# Redesigning a minibinder for a DUF3870 domain-containing protein, one mutant at a time

The target is a DUF3870 domain-containing protein from Bacillota.

Target sequence: MFADNTIYIVGNAKSQQNNPITHHYGQFFIGFVVERETGRIVACGSSATVPTTAEFIGSLFAGKSMQDEFELMRQHVEARYFGSSQKAILVAYKDAQKKFFRIMNGMPLDLND

Starting binder sequence: NEKEKIIKKIINTIKMMRQLIKTYIAATAEFAAAYASGSGSSSELEEDIEYISSTLDDIKEFGKDLAKLLKELAQ

In silico complex, binder last:
């Protein structure tokens, strides 16, 4: 059970913008449970279907935060994850960081895109 | 107080923009090097371009957020 001070943020890998009807290749997302005030990542799960892959992706973010420098997270992921979804993982994290910063600033989110 | 809250939001926005700009520069430099050396498939290069473009779009969005916050602070 997650504590009352946590929120759930879904980071999505970007889909192609100019033809969404004909292309949905590689839709990937990571759900992050984070502490509302600090962005500390308490847990995360991804859309990866292989259990070992999903577990390893979750382990990359253990002890990390939405407020960490993206470049350091990029280096961390690139050093340890050697699969075709490597960039998708990074895009999903960057998207979640953006959403977290907008939440901290009281800015609107588009939950349907 | 309200002005302190707005200033905190401005600082947070600048912090995120700095990270995105750093990412944009690094990704662009890596793309240019890969392109010049002839490494990478056409699909990998297209993914890199999309990544760079989406990062630039995010920088633009936070820039609009910053402009709004600066107007609020001036009031």
């Amino acid at each position: 059970m997650f504590a009352d001070n946590t929120i759930y943020i879904v980071g999505n890998a970007k889909s192609q913008q100019n033809n969404p009807i004909t292309h949905h290749y590689g839709q990937f997302f990571i759900g992050f449970v984070v502490e509302r005030e600090t962005g500390r990542i308490v847990a995360c799960g991804s859309s990866a279907t292989v259990p070992t892959t999903a577990e390893f992706i979750g382990s990359l973010f253990a002890g990390k935060s939405m407020q960490d420098e993206f470049e350091l997270m990029r280096q961390h992921v690139e050093a340890r994850y050697f699969g075709s979804s490597q960039k998708a993982i990074l895009v999903a994290y960057k998207d979640a960081q953006k959403k977290f910063f907008r939440i901290m600033n009281g800015m609107p989110l588009d939950l349907n895109d | 107080n309200e002005k302190e809250k707005i200033i905190k939001k401005i600082i947070n926005t600048i912090k995120m923009m700095r990270q995105l700009i750093k990412t944009y520069i690094a990704a662009t430099a890596e793309f240019a090097a890969a392109y010049a050396s002839g490494s990478g498939s056409s699909s990998e290069l297209e993914e890199d371009i999309e990544y760079i473009s989406s990062t630039l779009d995010d920088i633009k969005e936070f820039g609009k957020d910053l402009a709004k916050l600066l107007k609020e602070l001036a009031q």

The structures and the binding changes described here all come from computational models; none of them has been measured in an experiment.

## 1. Q19R/D48E

Introducing Q19R/D48E is predicted to leave binding to the target intact. Q19, on the binder's helix 1, lies against target E69 and its side chain hydrogen-bonds to the backbone of F70. R19 stays against E69 and forms a salt bridge with it, but the F70 hydrogen bond goes. On helix 2, D48 pairs with target K87; E48 keeps that salt bridge and adds one to R74. The modelled pose also shifts, and K9 and T13 of the binder lose hydrogen bonds to target N105. The new charge pairs may simply be offset by those losses. The starting design remains the current lead.

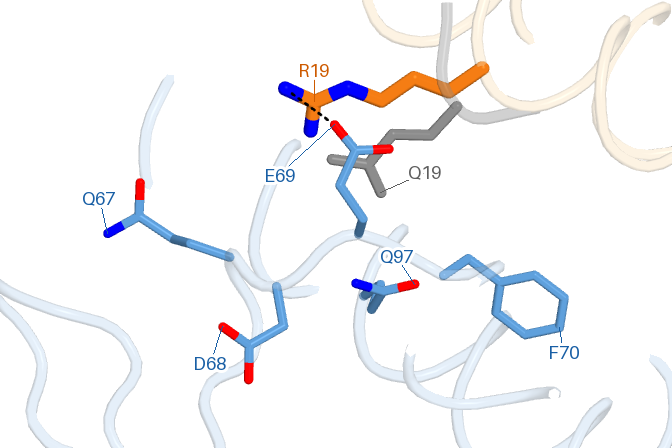
Q19R beside target residues E69 and F70, with the old side chain in gray, the new one in orange and the target in blue. Here and below, any dashes link polar atoms that lie close in one sampled model; the discussion ignores those that don't recur across predictions.

## 2. D65R/L69N

D65R/L69N is expected to weaken binding. Both positions are near the end of helix 2. In the current lead, D65 forms a salt bridge with target R102 and touches M107, while L69 rests its greasy side chain on M107 as well. The model gives no reliable placement for this mutant, so its new contacts can't be read. A likely problem is charge: R65 would bring a positive side chain to a place where the target already has R102. L69N also swaps a nonpolar side chain for a polar one, and the two effects can't be separated. The current lead stays.

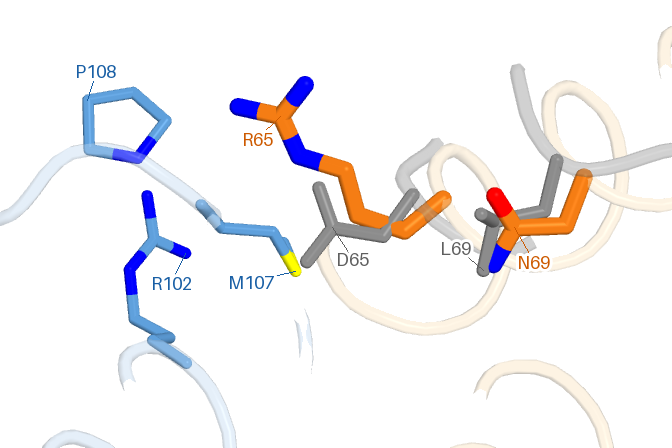
D65R and L69N near target residues R102 and M107.

## 3. M16F

When you put M16F into the binder, predicted affinity for the target holds. M16 is on helix 1, where it packs against target Q97 and F101. F16 keeps both contacts and adds K98. The pose moves a little: binder S54 gains a hydrogen bond to K94, and E61 gains salt bridges with K98 and R102, but K9 and T13 lose hydrogen bonds to N105 and N12 lets go of M104. The aromatic ring seems at home beside F101, yet the gains and losses around it may cancel. The starting design is still the current lead.

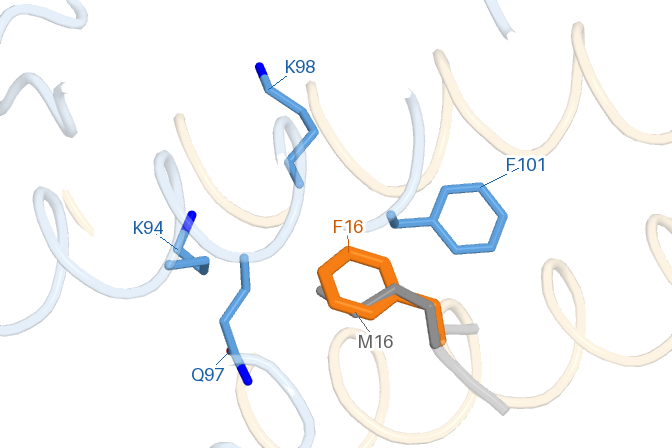
M16F alongside target residues Q97, K98 and F101.

## 4. Q19K/F62R

Following Q19K/F62R, this binder is predicted to bind the target much more weakly. Q19 is the helix 1 residue that touches E69 and hydrogen-bonds to the F70 backbone. F62, on helix 2, packs against target K98, F101 and R102. Again the model offers no trustworthy pose, so the new contacts are unknown. The likeliest trouble is R62, which trades an aromatic ring for a positive charge next to two positive target residues, though the pair was never split to test this. The current lead is unchanged.

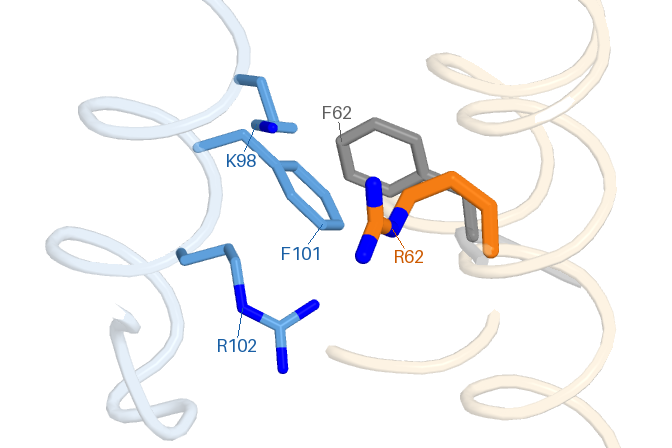
F62R near target residues K98, F101 and R102.

## 5. E50A

Introducing E50A is predicted to leave binding to the target intact. E50 sits on helix 2 near a target loop, and in the current lead it only grazes Q16. A50 makes no lasting contact with the target at all. Cutting back a side chain that was doing so little plausibly costs little, and alanine is too short to offer much in return. The starting design carries on as the current lead.

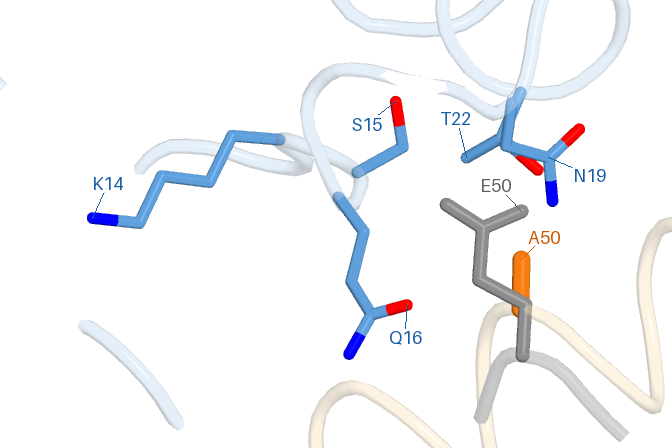
E50A near target residues S15 and Q16.

## 6. M16F/S54Q

M16F/S54Q is expected to leave binding as is. F16 packs against target Q97 and K98 here, but the F101 contact that M16 had is missing. On helix 2, S54 lightly touches K94; Q54 lightly touches both K94 and V91. Elsewhere, K9 and N12 lose hydrogen bonds to N105. The longer, polar glutamine reaches further without settling into a firm contact, which may be why it adds nothing visible. The current lead stays put.

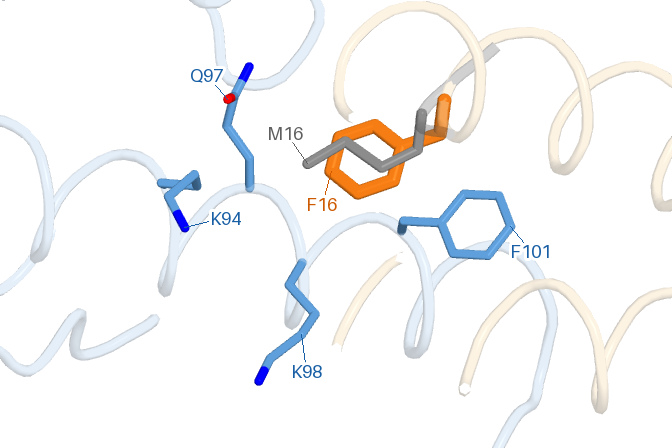
M16F near target residues Q97, K98 and F101, from the mutant that also carries S54Q.

## 7. S43Q/Y51F

When you put S43Q/Y51F into the binder, predicted affinity for the target rises. S43, at the start of helix 2, has no steady contact with the target, and Q43 only brushes H24. The larger change is at position 51, further along helix 2. Y51 packs against target F70 and V91; F51 keeps both and also packs against K87 and V91's neighbor in the contact patch, K94. Losing the hydroxyl makes the ring fully nonpolar, which probably suits a spot beside F70 and V91. Still, the two mutations arrived together, so the gain belongs to the pair. This mutant becomes the current lead.

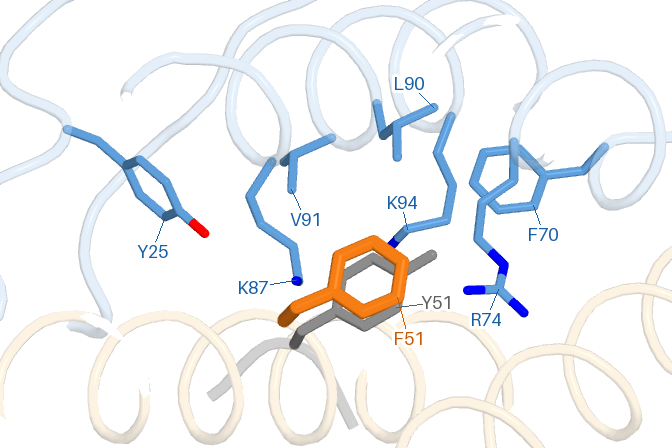
Y51F among target residues F70, K87, V91 and K94.

## 8. E50M

Following E50M, this binder is predicted to bind the target more strongly. E50 still does little in the current lead, lightly touching target S15 and Q16. M50 instead packs against P20 and I21. Nearby on helix 2, F51 picks up contact with R74, and E61 forms salt bridges with K98 and R102. A long, nonpolar side chain can cover nonpolar target residues that glutamate's charge suits poorly and that the shorter A50, tried earlier, didn't reach. E50M is carried forward in the new current lead.

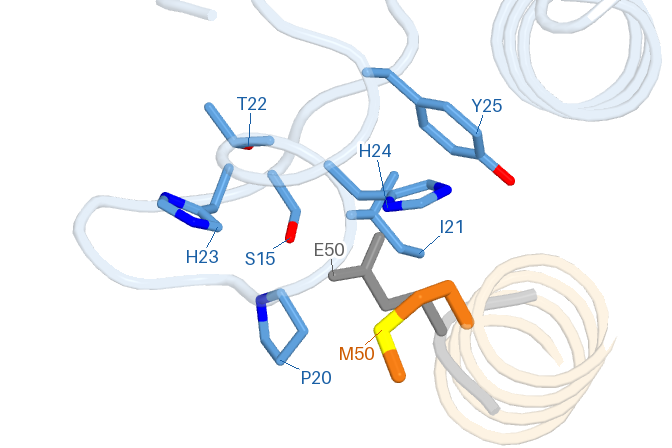
E50M next to target residues P20 and I21.

## 9. M16L/E30Q

Introducing M16L/E30Q is predicted to leave binding to the target intact. On helix 1, M16 packs against F101 in the current lead, and L16 does the same. E30, toward the end of that helix, forms a salt bridge with target R74 but also sits close to E78, which carries the same charge. Q30 replaces the salt bridge with a hydrogen bond to R74 and removes the clash of charges. Those two effects may roughly balance. F51 also loses its contact with R74. The current lead is kept.

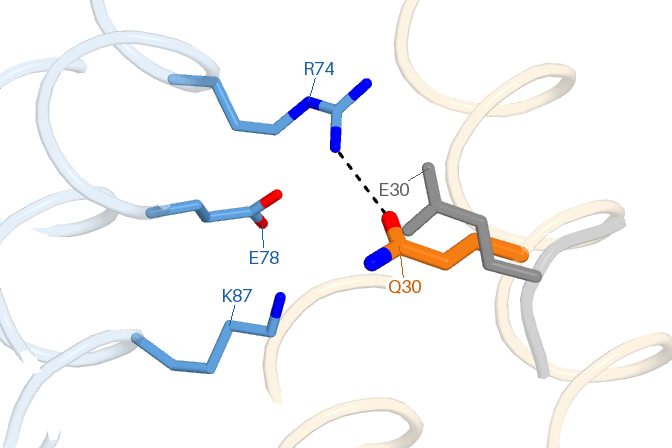
E30Q near target residues R74 and E78.

## 10. D65I

D65I is expected to improve binding by a large margin. In the current lead, D65 on helix 2 forms a salt bridge with R102 and packs against M107. I65 gives up the salt bridge and keeps the M107 contact. Around it, T55 gains a hydrogen bond to K94, and D58 packs against K94 and K98. The likely reason is that a nonpolar side chain suits M107 better than a charged one, and that this outweighs the lost ion pair. As D65I is the only change, the predicted gain is its own. It joins the current lead.

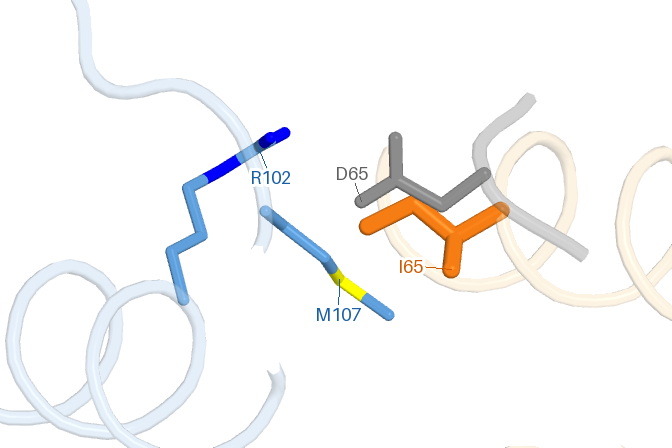
D65I beside target residues R102 and M107.

## 11. E47D

When you put E47D into the binder, predicted affinity for the target holds. E47 is on helix 2 and has only light contacts with target Y25, S84 and K87. D47 touches the same three, just as lightly, and adds H24. The charge is unchanged and the side chain is only slightly shorter, so a small effect is no surprise. The current lead remains as it was.

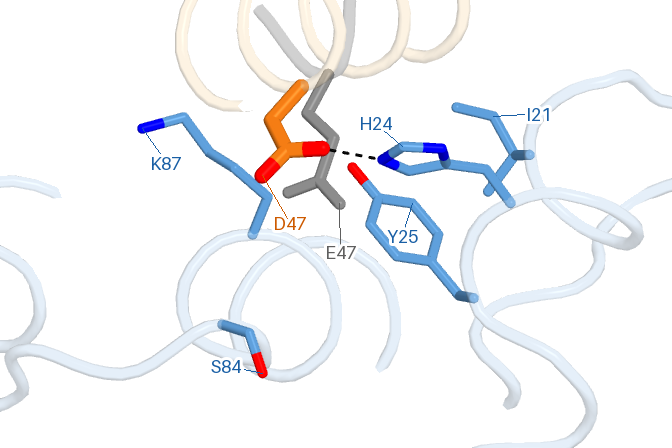
E47D near target residues H24, Y25, S84 and K87.

## 12. K22P

Following K22P, this binder is predicted to bind the target more weakly. K22, in the middle of helix 1, forms a salt bridge with target E69 and packs against E71. P22 loses the salt bridge and merely grazes E71. L20 gains contact with F70, but N12 loses F101 and T55 loses its hydrogen bond to K94. Proline removes a positive charge facing two acidic residues, and it is also a poor fit for the middle of a helix; either could account for the drop. The current lead stands.

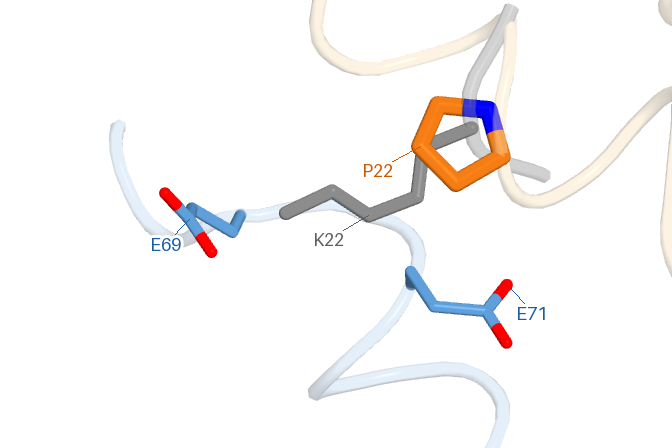
K22P facing target residues E69 and E71.

## 13. M16F/F62M

Introducing M16F/F62M is predicted to lower binding to the target. F16 widens its contacts from F101 alone to Q97, K98 and F101. On helix 2, M62 touches the same two target residues that F62 did, K98 and F101. N12 lets go of F101 while T13 takes it up, and F51 loses L90. The contact list alone doesn't explain the drop. One possibility is that M62, lacking an aromatic ring, packs less well against F101. The current lead is retained.

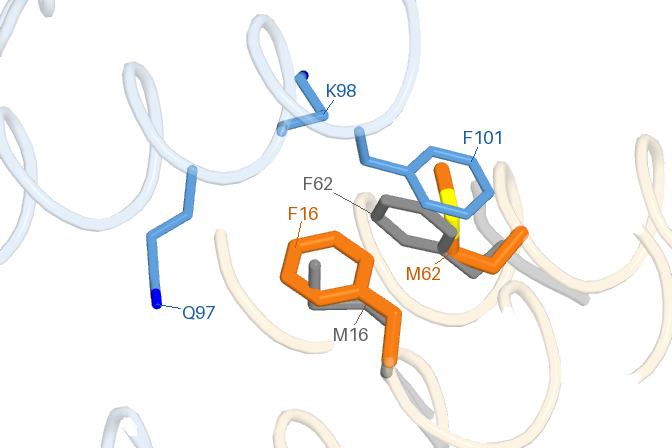
M16F and F62M around target residues Q97, K98 and F101.

## 14. F62W

F62W is expected to weaken binding severely. F62 packs against target K98 and F101 in the current lead. W62 holds on to F101, picks up R102 and loses K98. The whole pose shifts: L20 leaves K94, T23 loses its hydrogen bond to E71, and K9 now hydrogen-bonds to N105 through its backbone instead of its side chain. Tryptophan is aromatic too, so the likely issue is its extra bulk in a space that phenylalanine fills. The current lead is untouched.

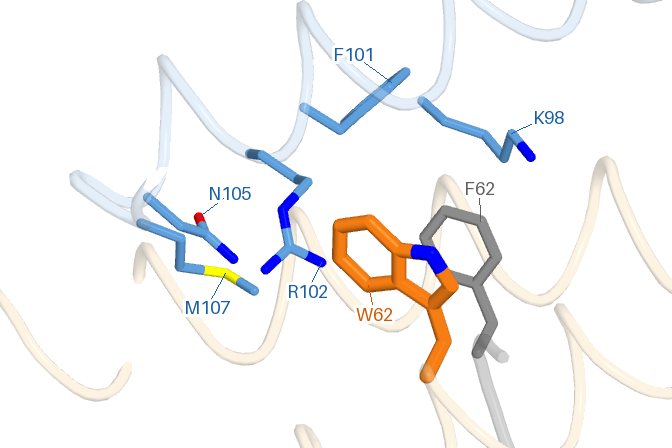
F62W near target residues K98, F101 and R102.

## 15. M16F/S54N

When you put M16F/S54N into the binder, predicted affinity for the target rises. F16 again spreads across Q97, K98 and F101, where M16 touched only F101. On helix 2, S54 hydrogen-bonds to K94; N54 keeps that bond and also packs against S15 and V91. Asparagine is polar enough to hold K94 and a little larger than serine, which may explain the extra contact. M16F alone made no clear difference in the starting design, but S54N hasn't been tried by itself, so the credit is shared. This mutant becomes the current lead.

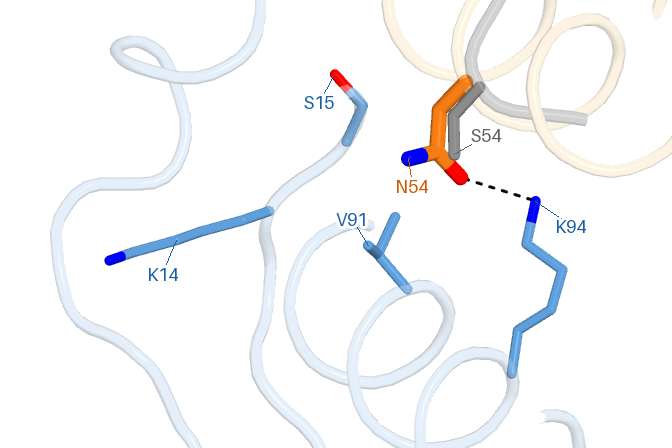
S54N near target residues S15, V91 and K94.

## 16. E30D

Following E30D, this binder is predicted to bind the target as strongly as before. E30 on helix 1 pairs with target R74 while sitting near the like-charged E78. D30 does exactly the same. With the charge kept and the contacts unchanged, there is little reason to expect a difference. The current lead stays as it is.

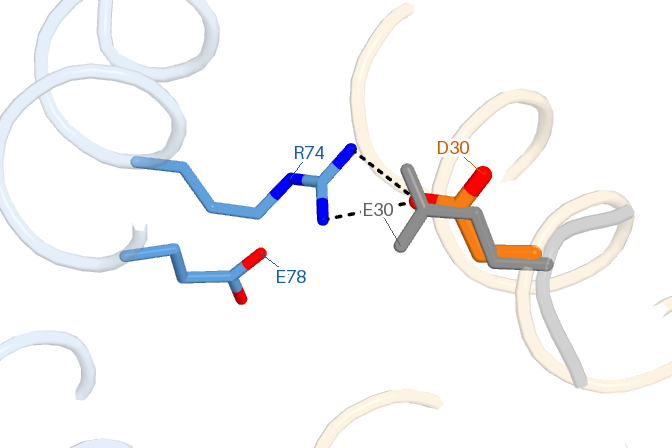
E30D near target residues R74 and E78.

## The final design

The best design overall is the mutant from trial 15, which carries M16F, S43Q, E50M, Y51F, S54N and D65I. It is predicted to bind far more strongly than the starting design, and its modelled interface is a confident one.

Final binder sequence: NEKEKIIKKIINTIKFMRQLIKTYIAATAEFAAAYASGSGSSQELEEDIMFISNTLDDIKEFGKILAKLLKELAQ

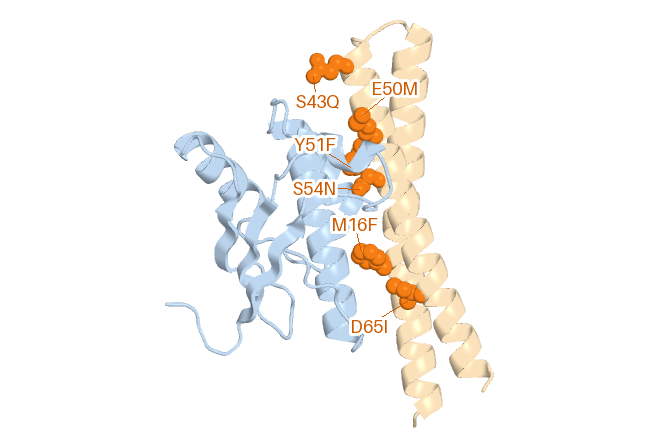
The whole final complex, with the target in pale blue, the binder in pale orange and the side chains that differ from the start as orange spheres.

## What this target wants from a binder

The predictions favor nonpolar side chains along helix 2, at positions that face the target's own nonpolar patches. Position 65 is the clearest case: isoleucine against M107 beats aspartate, even at the cost of a salt bridge with R102. Position 50 wants length as well as greasiness, since methionine reaches I21 and H24 in the final model while alanine gained nothing. Phenylalanine at 51 looks well matched to F70, L90 and V91, though it was only tested together with S43Q.

Position 62 is best left as phenylalanine. Tryptophan alone is predicted to be very harmful, and the mutants carrying arginine or methionine there also did worse, each alongside a second mutation. At position 16, phenylalanine is well tolerated by Q97, K98 and F101, but its benefit shows only in company with S54N. Asparagine at 54 appears to suit K94, S15 and V91, with the same caveat.

Charge matters around the edges. The target's K94, K98 and R102 favor acidic partners, which D58 and E61 supply, and K22 answers E69. Position 30 is forgiving: aspartate does as well as glutamate beside R74, and glutamine, tested with M16L, showed no loss. What to avoid, on these predictions, is a proline in the middle of helix 1, extra bulk at 62, and, more tentatively, positive side chains facing K98 and R102.